# Reviewing a minibinder against the YdaF acetyltransferase

This site on YdaF, a putative ribosomal N-acetyltransferase from Bacillota, posed a problem of mixed chemistry. Acidic and basic side chains lay among aromatic and aliphatic ones, so a binder had to cover nonpolar surface while accommodating charges of both signs.

Target sequence: MSDINFTPFPVLITERLNLRQIVIEDMDEFFILKSDERLLKYYNAKPKTYEESRRKLLVLNDDIGKNESITWGITFKNENKLIGSICFWNISRNESKAEVGYELMVDWQGKGIMQEAIKAVIKYGFKDMRLSIIEAVPDPGNSKSVKLLERNNFLKGESFYETDPSDGKVLERSIYSLTNNYL

Starting 67-residue binder: MDFDIEEIAGLSRDEQLEASMAAVRAIARSDDFSDESFRFLEQLRDLLSKFSIDETRSIMRAIRSLL

Computed backbone of the complex, before any changes:
Amino acid sequence: MSDINFTPFPVLITERLNLRQIVIEDMDEFFILKSDERLLKYYNAKPKTYEESRRKLLVLNDDIGKNESITWGITFKNENKLIGSICFWNISRNESKAEVGYELMVDWQGKGIMQEAIKAVIKYGFKDMRLSIIEAVPDPGNSKSVKLLERNNFLKGESFYETDPSDGKVLERSIYSLTNNYL
Amino acid sequence: MDFDIEEIAGLSRDEQLEASMAAVRAIARSDDFSDESFRFLEQLRDLLSKFSIDETRSIMRAIRSLL
């Protein structure tokens, strides 16, 4: 089992992107990510208020300091404006697994941005965190997410049933998995 | 509602999983996002960390959606 340590924050730089820690100055854009219903319809989450979003940001950053999860804010190199996020959460040191999650503002979708981001994050998860498996659990109706995962060689595996805690709606979810080949 | 993390932690392993999901559902239905409910959800996440991902996936995703 590798030592997972997110301090100092592991900034990732790609061809076009900076993947950096989300800070309080990002709150307007972060609020959009937590409240835009076009983004939320596939994530089984209700829109948050501005203050709920602020509390979420504080929780996310506290989790980073404790090495319990990590969230990167996505920006272009030439602009410091948050356009999306990508994270590892539900990290299991005993199983060497984590779940990847991601969101991108609607206006930036379809431009290869999340492909660029997830490629860097997968590499970090395998090489630096030494994960054995990265999992993802997309909504099956989110074809863009499913295509992204398939493009990155995730394999569709077993399903589980998820119950929406607020209304009791039951959804079947497939677990997509990527196995570490970096050894 | 009045959830006690120590009460859940005192249950058997399977009962901890069941009680945890029931508590998350109760918080979600009440639409109560008080600091007290938030702290309880964080404590519950910590309690459940001893279980495998397969055992807790649905509960952890529900907690994440509320936090």
């Amino acid at each position: 089992m590798s030592d997972i340590n997110f301090t100092p924050f592991p900034v990732l730089i790609t061809e076009r992107l900076n993947l950096r820690q989300i800070v309080i100055e990002d709150m307007d854009e972060f609020f959009i990510l937590k409240s835009d219903e076009r983004l939320l319809k596939y994530y089984n989450a209700k829109p948050k208020t501005y203050e709920e979003s602020r509390r979420k940001l504080l929780v996310l950053n506290d989790d980073i300091g404790k090495n319990e999860s990590i969230t990167w804010g996505i920006t272009f190199k030439n602009e410091n404006k948050l356009i999306g996020s990508i994270c590892f959460w539900n990290i299991s040191r005993n199983e060497s697994k984590a779940e990847v999650g991601y969101e991108l503002m609607v206006d930036w979708q379809g431009k290869g941005i999340m492909q660029e981001a997830i490629k860097a994050v997968i590499k970090y998860g395998f090489k630096d965190m030494r994960l054995s498996i990265i999992e993802a659990v997309p909504d099956p109706g989110n074809s863009k997410s499913v295509k992204l995962l398939e493009r990155n060689n995730f394999l569709k595996g077993e399903s589980f049933y998820e119950t929406d805690p607020s209304d009791g709606k039951v959804l079947e979810r497939s677990i997509y998995s990527l196995t570490n080949n970096y050894l | 509602m009045d959830f006690d993390i120590e009460e859940i932690a005192g249950l058997s392993r399977d009962e901890q999983l069941e009680a945890s999901m029931a508590a998350v559902r109760a918080i979600a239905r009440s639409d109560d996002f008080s600091d007290e409910s938030f702290r309880f959800l964080e404590q519950l996440r910590d309690l459940l960390s001893k279980f495998s991902i397969d055992e807790t996936r649905s509960i952890m995703r529900a907690i994440r959606s509320l936090l």

All structures were predicted by computer, and each outcome was calculated from the modelled interface rather than measured. Every step mutated the parent sequence, meaning the best design up to that point.

## Step 1: F33D, R64D and L67I

F33D, R64D and L67I left predicted binding unchanged, and the parent sequence was kept. The aspartates at binder positions 33 and 64 added salt bridges to target R55 and K56, respectively, while position 64 still touched target W89. Residue 67 settled against target V59. A new repulsion between binder D33 and target E52 may have offset these gains.

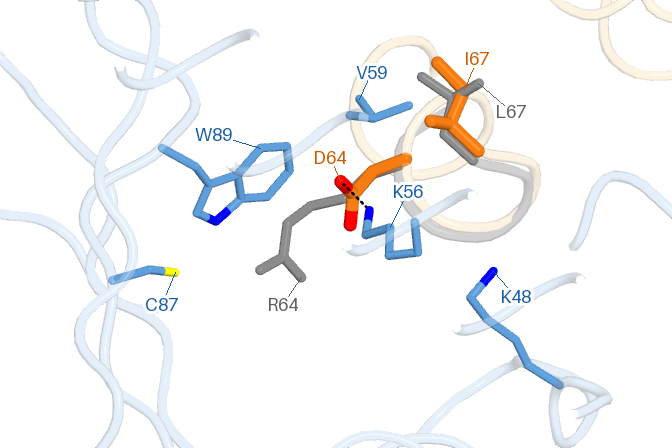
R64D and L67I near target K48, K56, V59 and W89, with old side chains in gray, new ones in orange and target residues in blue. Throughout, dashed lines are the polar contacts of just the one model drawn; the text follows the consensus of the predictions, so the two can differ.

## Step 2: E42L and R45L

The E42L and R45L variant scored below the parent sequence. Binder L42 made fuller contact with target V59, but L45 gave up the arginine's salt bridge to target D63. That loss probably outweighed the added packing.

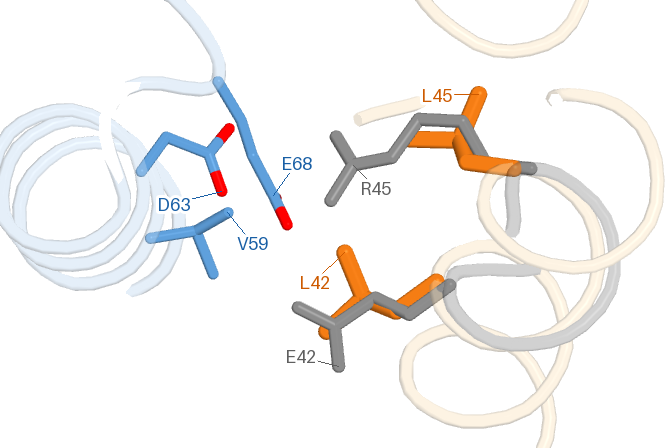
E42L and R45L beside target V59, D63 and E68.

## Step 3: D46Y and S52N

D46Y with S52N was predicted to be harmless, though it was not adopted. The tyrosine removed a negative charge near target E68 without finding a partner, and the asparagine turned a glancing contact with target E95 into a closer one.

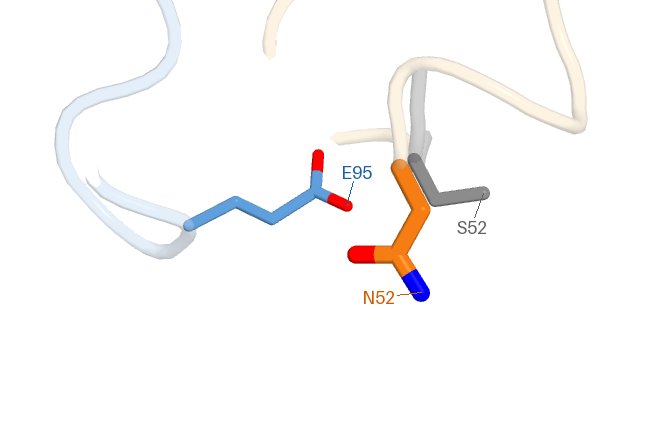
S52N next to target E95.

## Step 4: R25E, F33E and R61Q

Predicted binding was reduced by R25E, F33E and R61Q. Binder R61 had paired with target E99 and E162 while lying against W89, V137 and F160, and glutamine retained only the W89 contact. Position 25 let go of target T163 and P165, and position 33 brought a like charge near target E52. Any of these changes could have contributed.

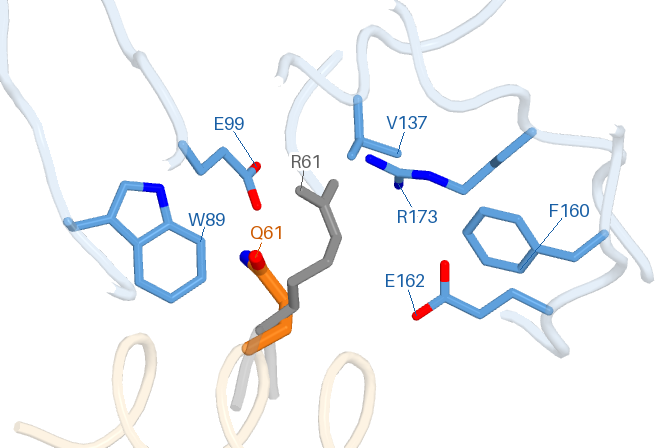
R61Q among target W89, E99, V137, F160 and E162.

## Step 5: E42D and S52G

E42D and S52G scored level with the parent sequence, which stayed in place. Binder D42 sat near the acidic target D63 with no evident net penalty, and glycine, like serine, only grazed target E95.

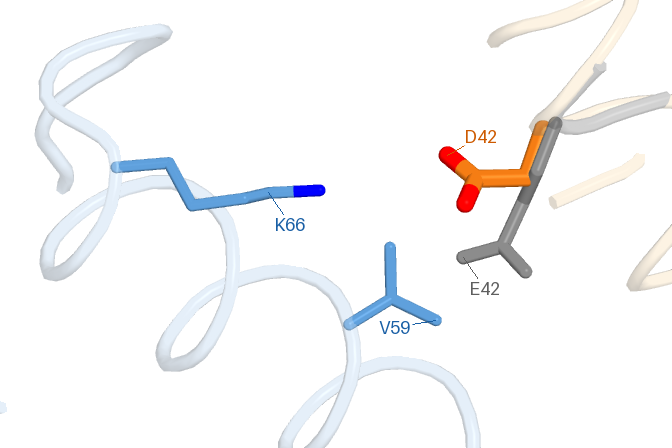
E42D with target V59 and K66.

## Step 6: V24Y, F38Y and L67P

Together, V24Y, F38Y and L67P were predicted to destabilize the complex. Binder Y24 still only brushed target P165, Y38 kept target R55 but lost V59, and P67 met target E52. Binder A28 also left target P165 and S166, suggesting a shifted fit that a new salt bridge from binder E42 to target K66 did not repay.

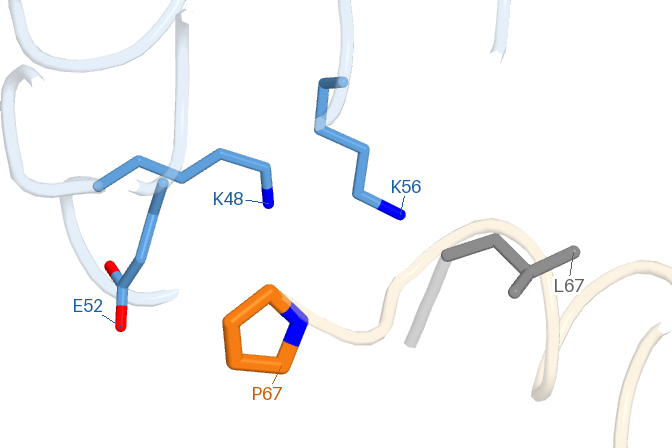
L67P near target K48, E52 and K56, with the old binder superimposed on the new pose.

## Step 7: E42D, R57K and R64K

With E42D, R57K and R64K, the design was far less likely to bind, by the model. The contacts did not explain this: binder K57 preserved the salt bridge to target E135 and the packing against F160 and I175, and K64 still met target W89. E42D and another replacement at position 64 had been tolerated earlier, which pointed tentatively to R57K.

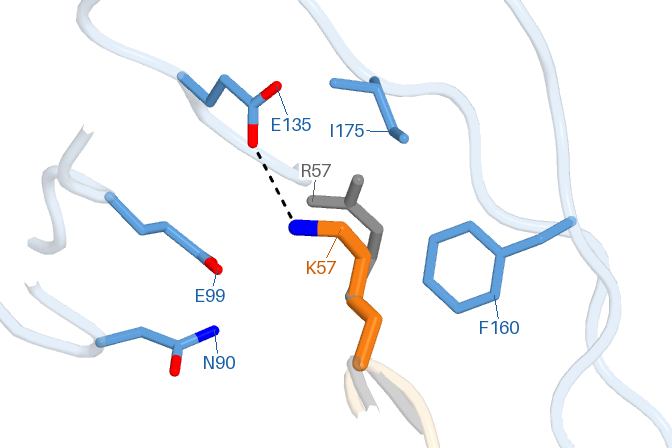
R57K facing target E99, E135, F160 and I175.

## Step 8: S52P and R64W

S52P and R64W improved predicted binding, and both entered the parent sequence. Where arginine had rested only on target W89, tryptophan also reached L60 and S69 and made a backbone hydrogen bond with target K56. Binder S65 gained a backbone hydrogen bond with target K48, while P52 remained marginal at target E95. The broad indole ring, covering a largely nonpolar patch, was the likelier contributor, although it was not tested alone.

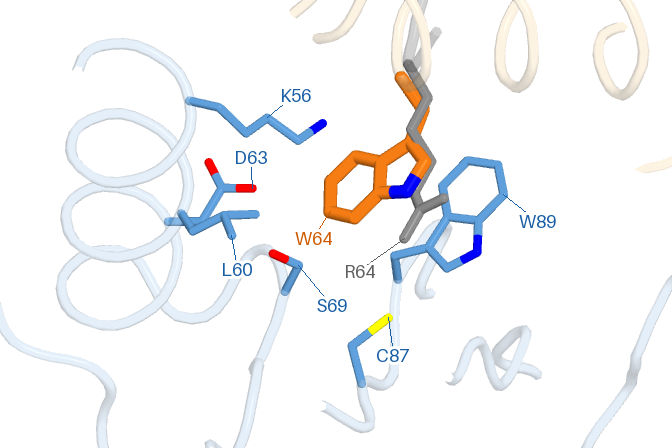
R64W amid target K56, L60, S69 and W89.

## Step 9: F38Q, E42F and I53V

F38Q, E42F and I53V were predicted to stabilize the complex, and all were carried forward. At position 42, an acid close to target D62 gave way to a ring against target V59, plausibly exchanging repulsion for hydrophobic contact. Binder Q38 touched target R55 more lightly than phenylalanine had. Binder V53 lost target S92 but kept E95 and K97, including the backbone hydrogen bond with E95.

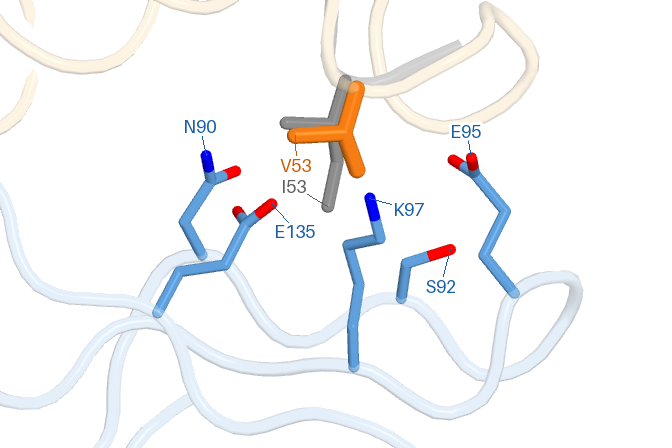
I53V alongside target S92, E95 and K97.

## Step 10: F33D, D35N and R45K

The combination of F33D, D35N and R45K scored below the new parent sequence. The salt bridge to target R55 passed from binder position 35 to 33, where the aspartate also lay near the acidic target E52. Binder K45 paired with target D63 and E68, but contacts from binder M60 to target N90 and from binder W64 to target S69 disappeared. Extra ion pairs apparently did not compensate.

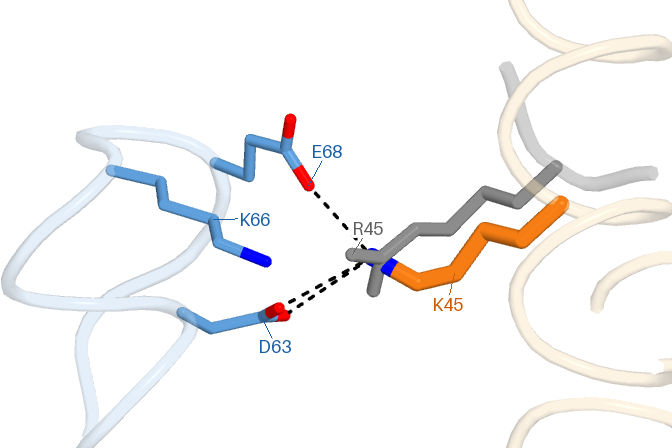
R45K opposite target D63, K66 and E68.

## Step 11: D35Q and V53H

D35Q and V53H were predicted to be harmful. Histidine added contact with target S92 and a hydrogen bond to the backbone of target N90. Glutamine, however, forfeited the salt bridge to target R55, perhaps the more valuable interaction.

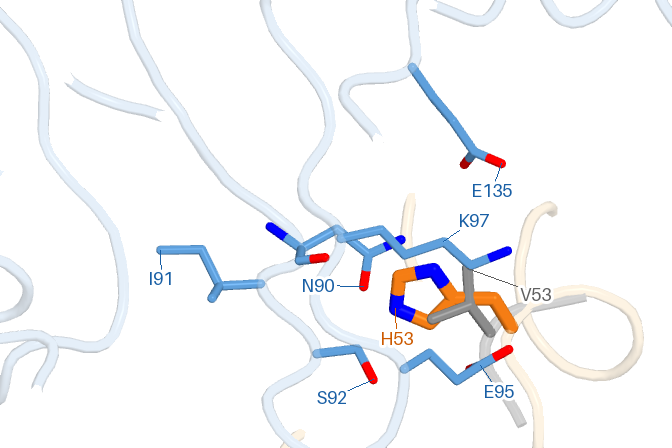
V53H near target N90, S92, E95 and K97.

## Step 12: F42D, R57T and L67M

F42D, R57T and L67M lowered predicted binding. The short threonine still touched target F160 but reached neither E135 nor I175. Position 42 lost its hold on target V59, and contact with that valine from binder M67 seemed insufficient to cover these losses.

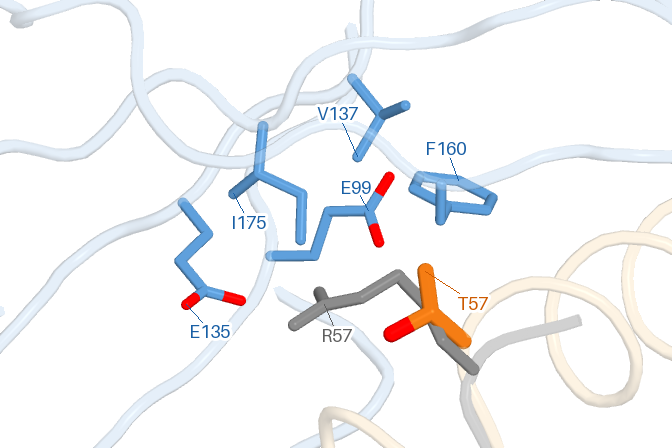
R57T beside target E135, F160 and I175.

## Step 13: R45K, M60S and L66N

A variant carrying R45K, M60S and L66N scored far below the parent sequence. Lysine again paired with target D63 and E68, while serine lost methionine's packing against target N90. Position 66 had no lasting target contact in either form, so any cost there may have come from weakening the binder's own helix, which asparagine supports poorly.

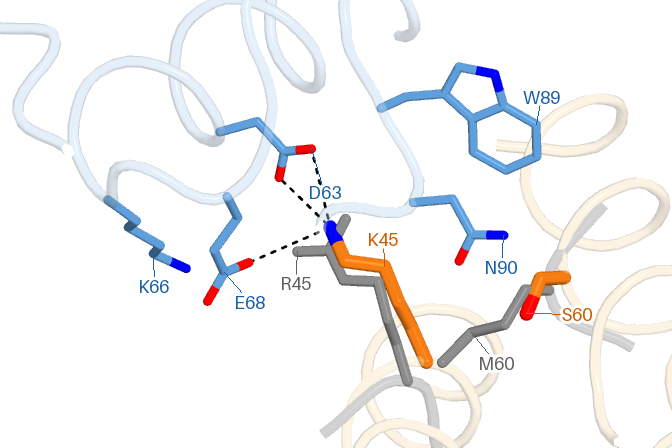
R45K and M60S with target D63, E68, W89 and N90.

## Step 14: R29L, R45L and R61M

R29L, R45L and R61M made the design much less likely to bind, by the model. No reliable pose emerged, so the new contacts were unknown. Binder R29 had touched target S166, R45 had paired with target D63, and R61 with target E99 and E162. Uncharged replacements could not supply those salt bridges, a plausible reason for the drop.

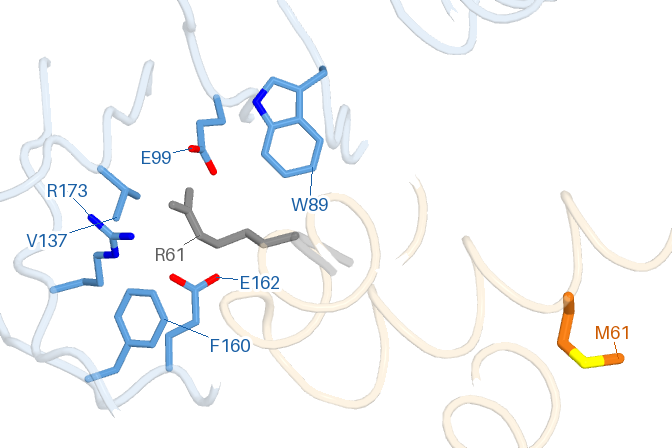
R61M near target W89, E99, F160 and E162, with the variant superimposed on the earlier design's pose.

## Step 15: F33H, D54S and R57Q

The model predicted F33H, D54S and R57Q to be destabilizing. Histidine hydrogen-bonded to target E52, and serine removed a like charge near target E135. Glutamine, though, lost the E135 salt bridge and only skimmed target F160 and I175. Binder R61 also lost packing against F160, as it had alongside R57T, suggesting that R57 helped position it.

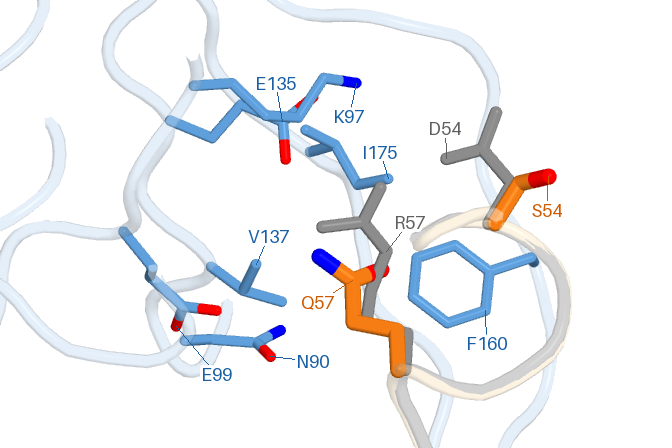
R57Q and D54S near target K97, E135, F160 and I175.

## Step 16: A28V, Q38L and V53K

Predicted binding fell with A28V, Q38L and V53K. Binder V28 lost target P165, yet L38 leaned on target R55, and K53 gained a salt bridge to target E135 and a hydrogen bond to the target N90 backbone. The contacts offered no clear explanation.

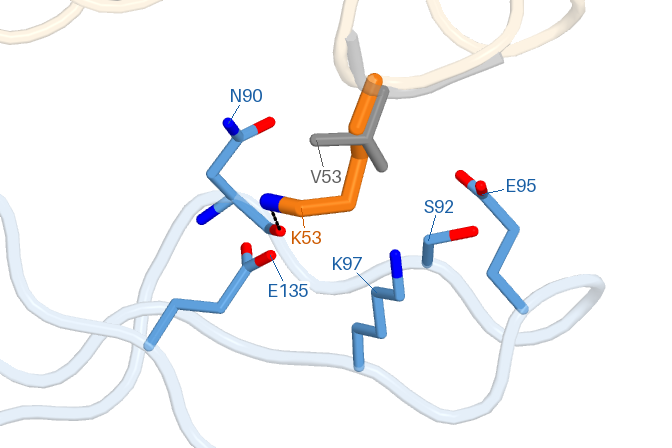
V53K among target N90, E95, K97 and E135.

## Step 17: F42E and W64R

F42E and W64R, both returns to starting residues, were predicted to be harmful. Glutamate exchanged packing on target V59 for like charges at target D62 and D63. Arginine kept target W89, lost L60 and S69, and sat near the positive target K56. This supported the two aromatic residues jointly, without separating their effects.

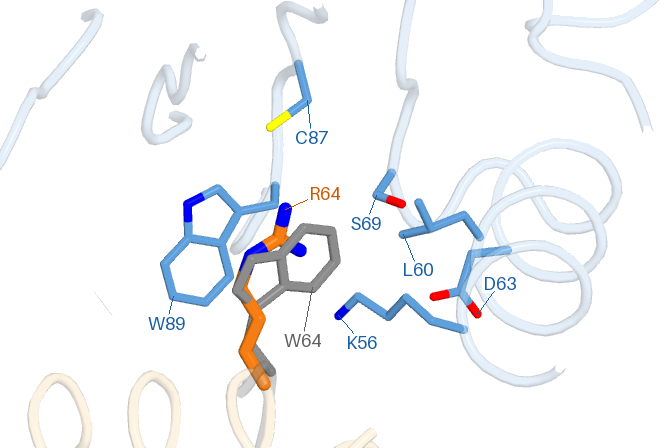
W64R beside target K56, L60, S69 and W89.

## Step 18: D35W, R45S and W64T

D35W, R45S and W64T sharply reduced predicted binding. Binder W35 lay against target R55 without the former salt bridge, S45 lost the pairing with target D63, and T64 scarcely reached target K56 and W89. Weakening several anchors at once probably accounted for the large decline.

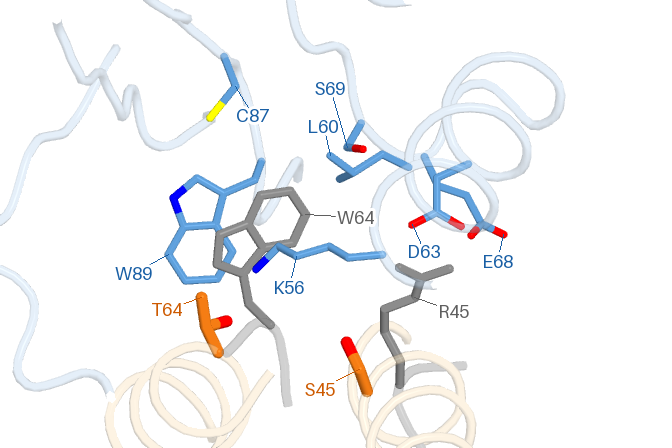
W64T and R45S with target K56, L60, D63, E68 and W89.

## The final design and what the target wants

The best design came from step 9. It carried F38Q, E42F, S52P, I53V and R64W, had a confidently predicted interface, and scored far above the start.

Final sequence: MDFDIEEIAGLSRDEQLEASMAAVRAIARSDDFSDESQRFLFQLRDLLSKFPVDETRSIMRAIWSLL

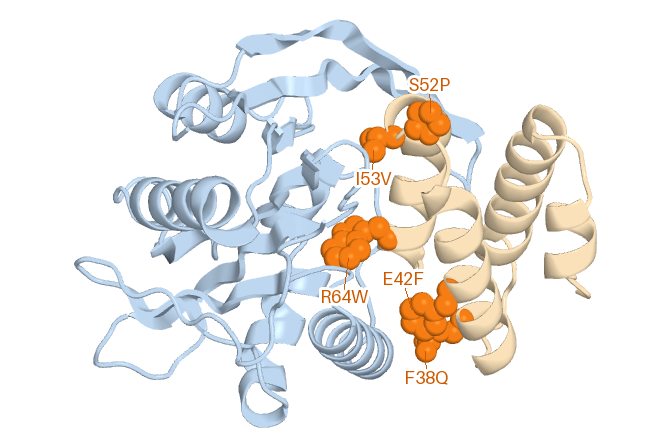
The final complex, with the target in pale blue, the binder in pale orange and side chains that differ from the start as orange spheres.

The predictions favored aromatic residues over the target's nonpolar patches: binder W64 against target L60 and W89, and binder F42 against target V59. They also favored arginines at binder positions 57 and 61, long enough to lie across target F160 while pairing with target E135, E99 and E162. Binder D35 and R45 supplied complementary charges for target R55 and D63, and binder M60 covered target N90. Binder position 52 tolerated varied residues, and valine sufficed at 53.

Because mutations came in groups, individual assignments remained inferences. On that evidence, the predictions favored avoiding shorter or neutral side chains at binder positions 45, 57 and 61, including lysine at 45 and 57. They also went against variants that removed the acid at 35, placed histidine or lysine at 53, put small polar residues at 60 and 66, or gave up the rings at 42 and 64.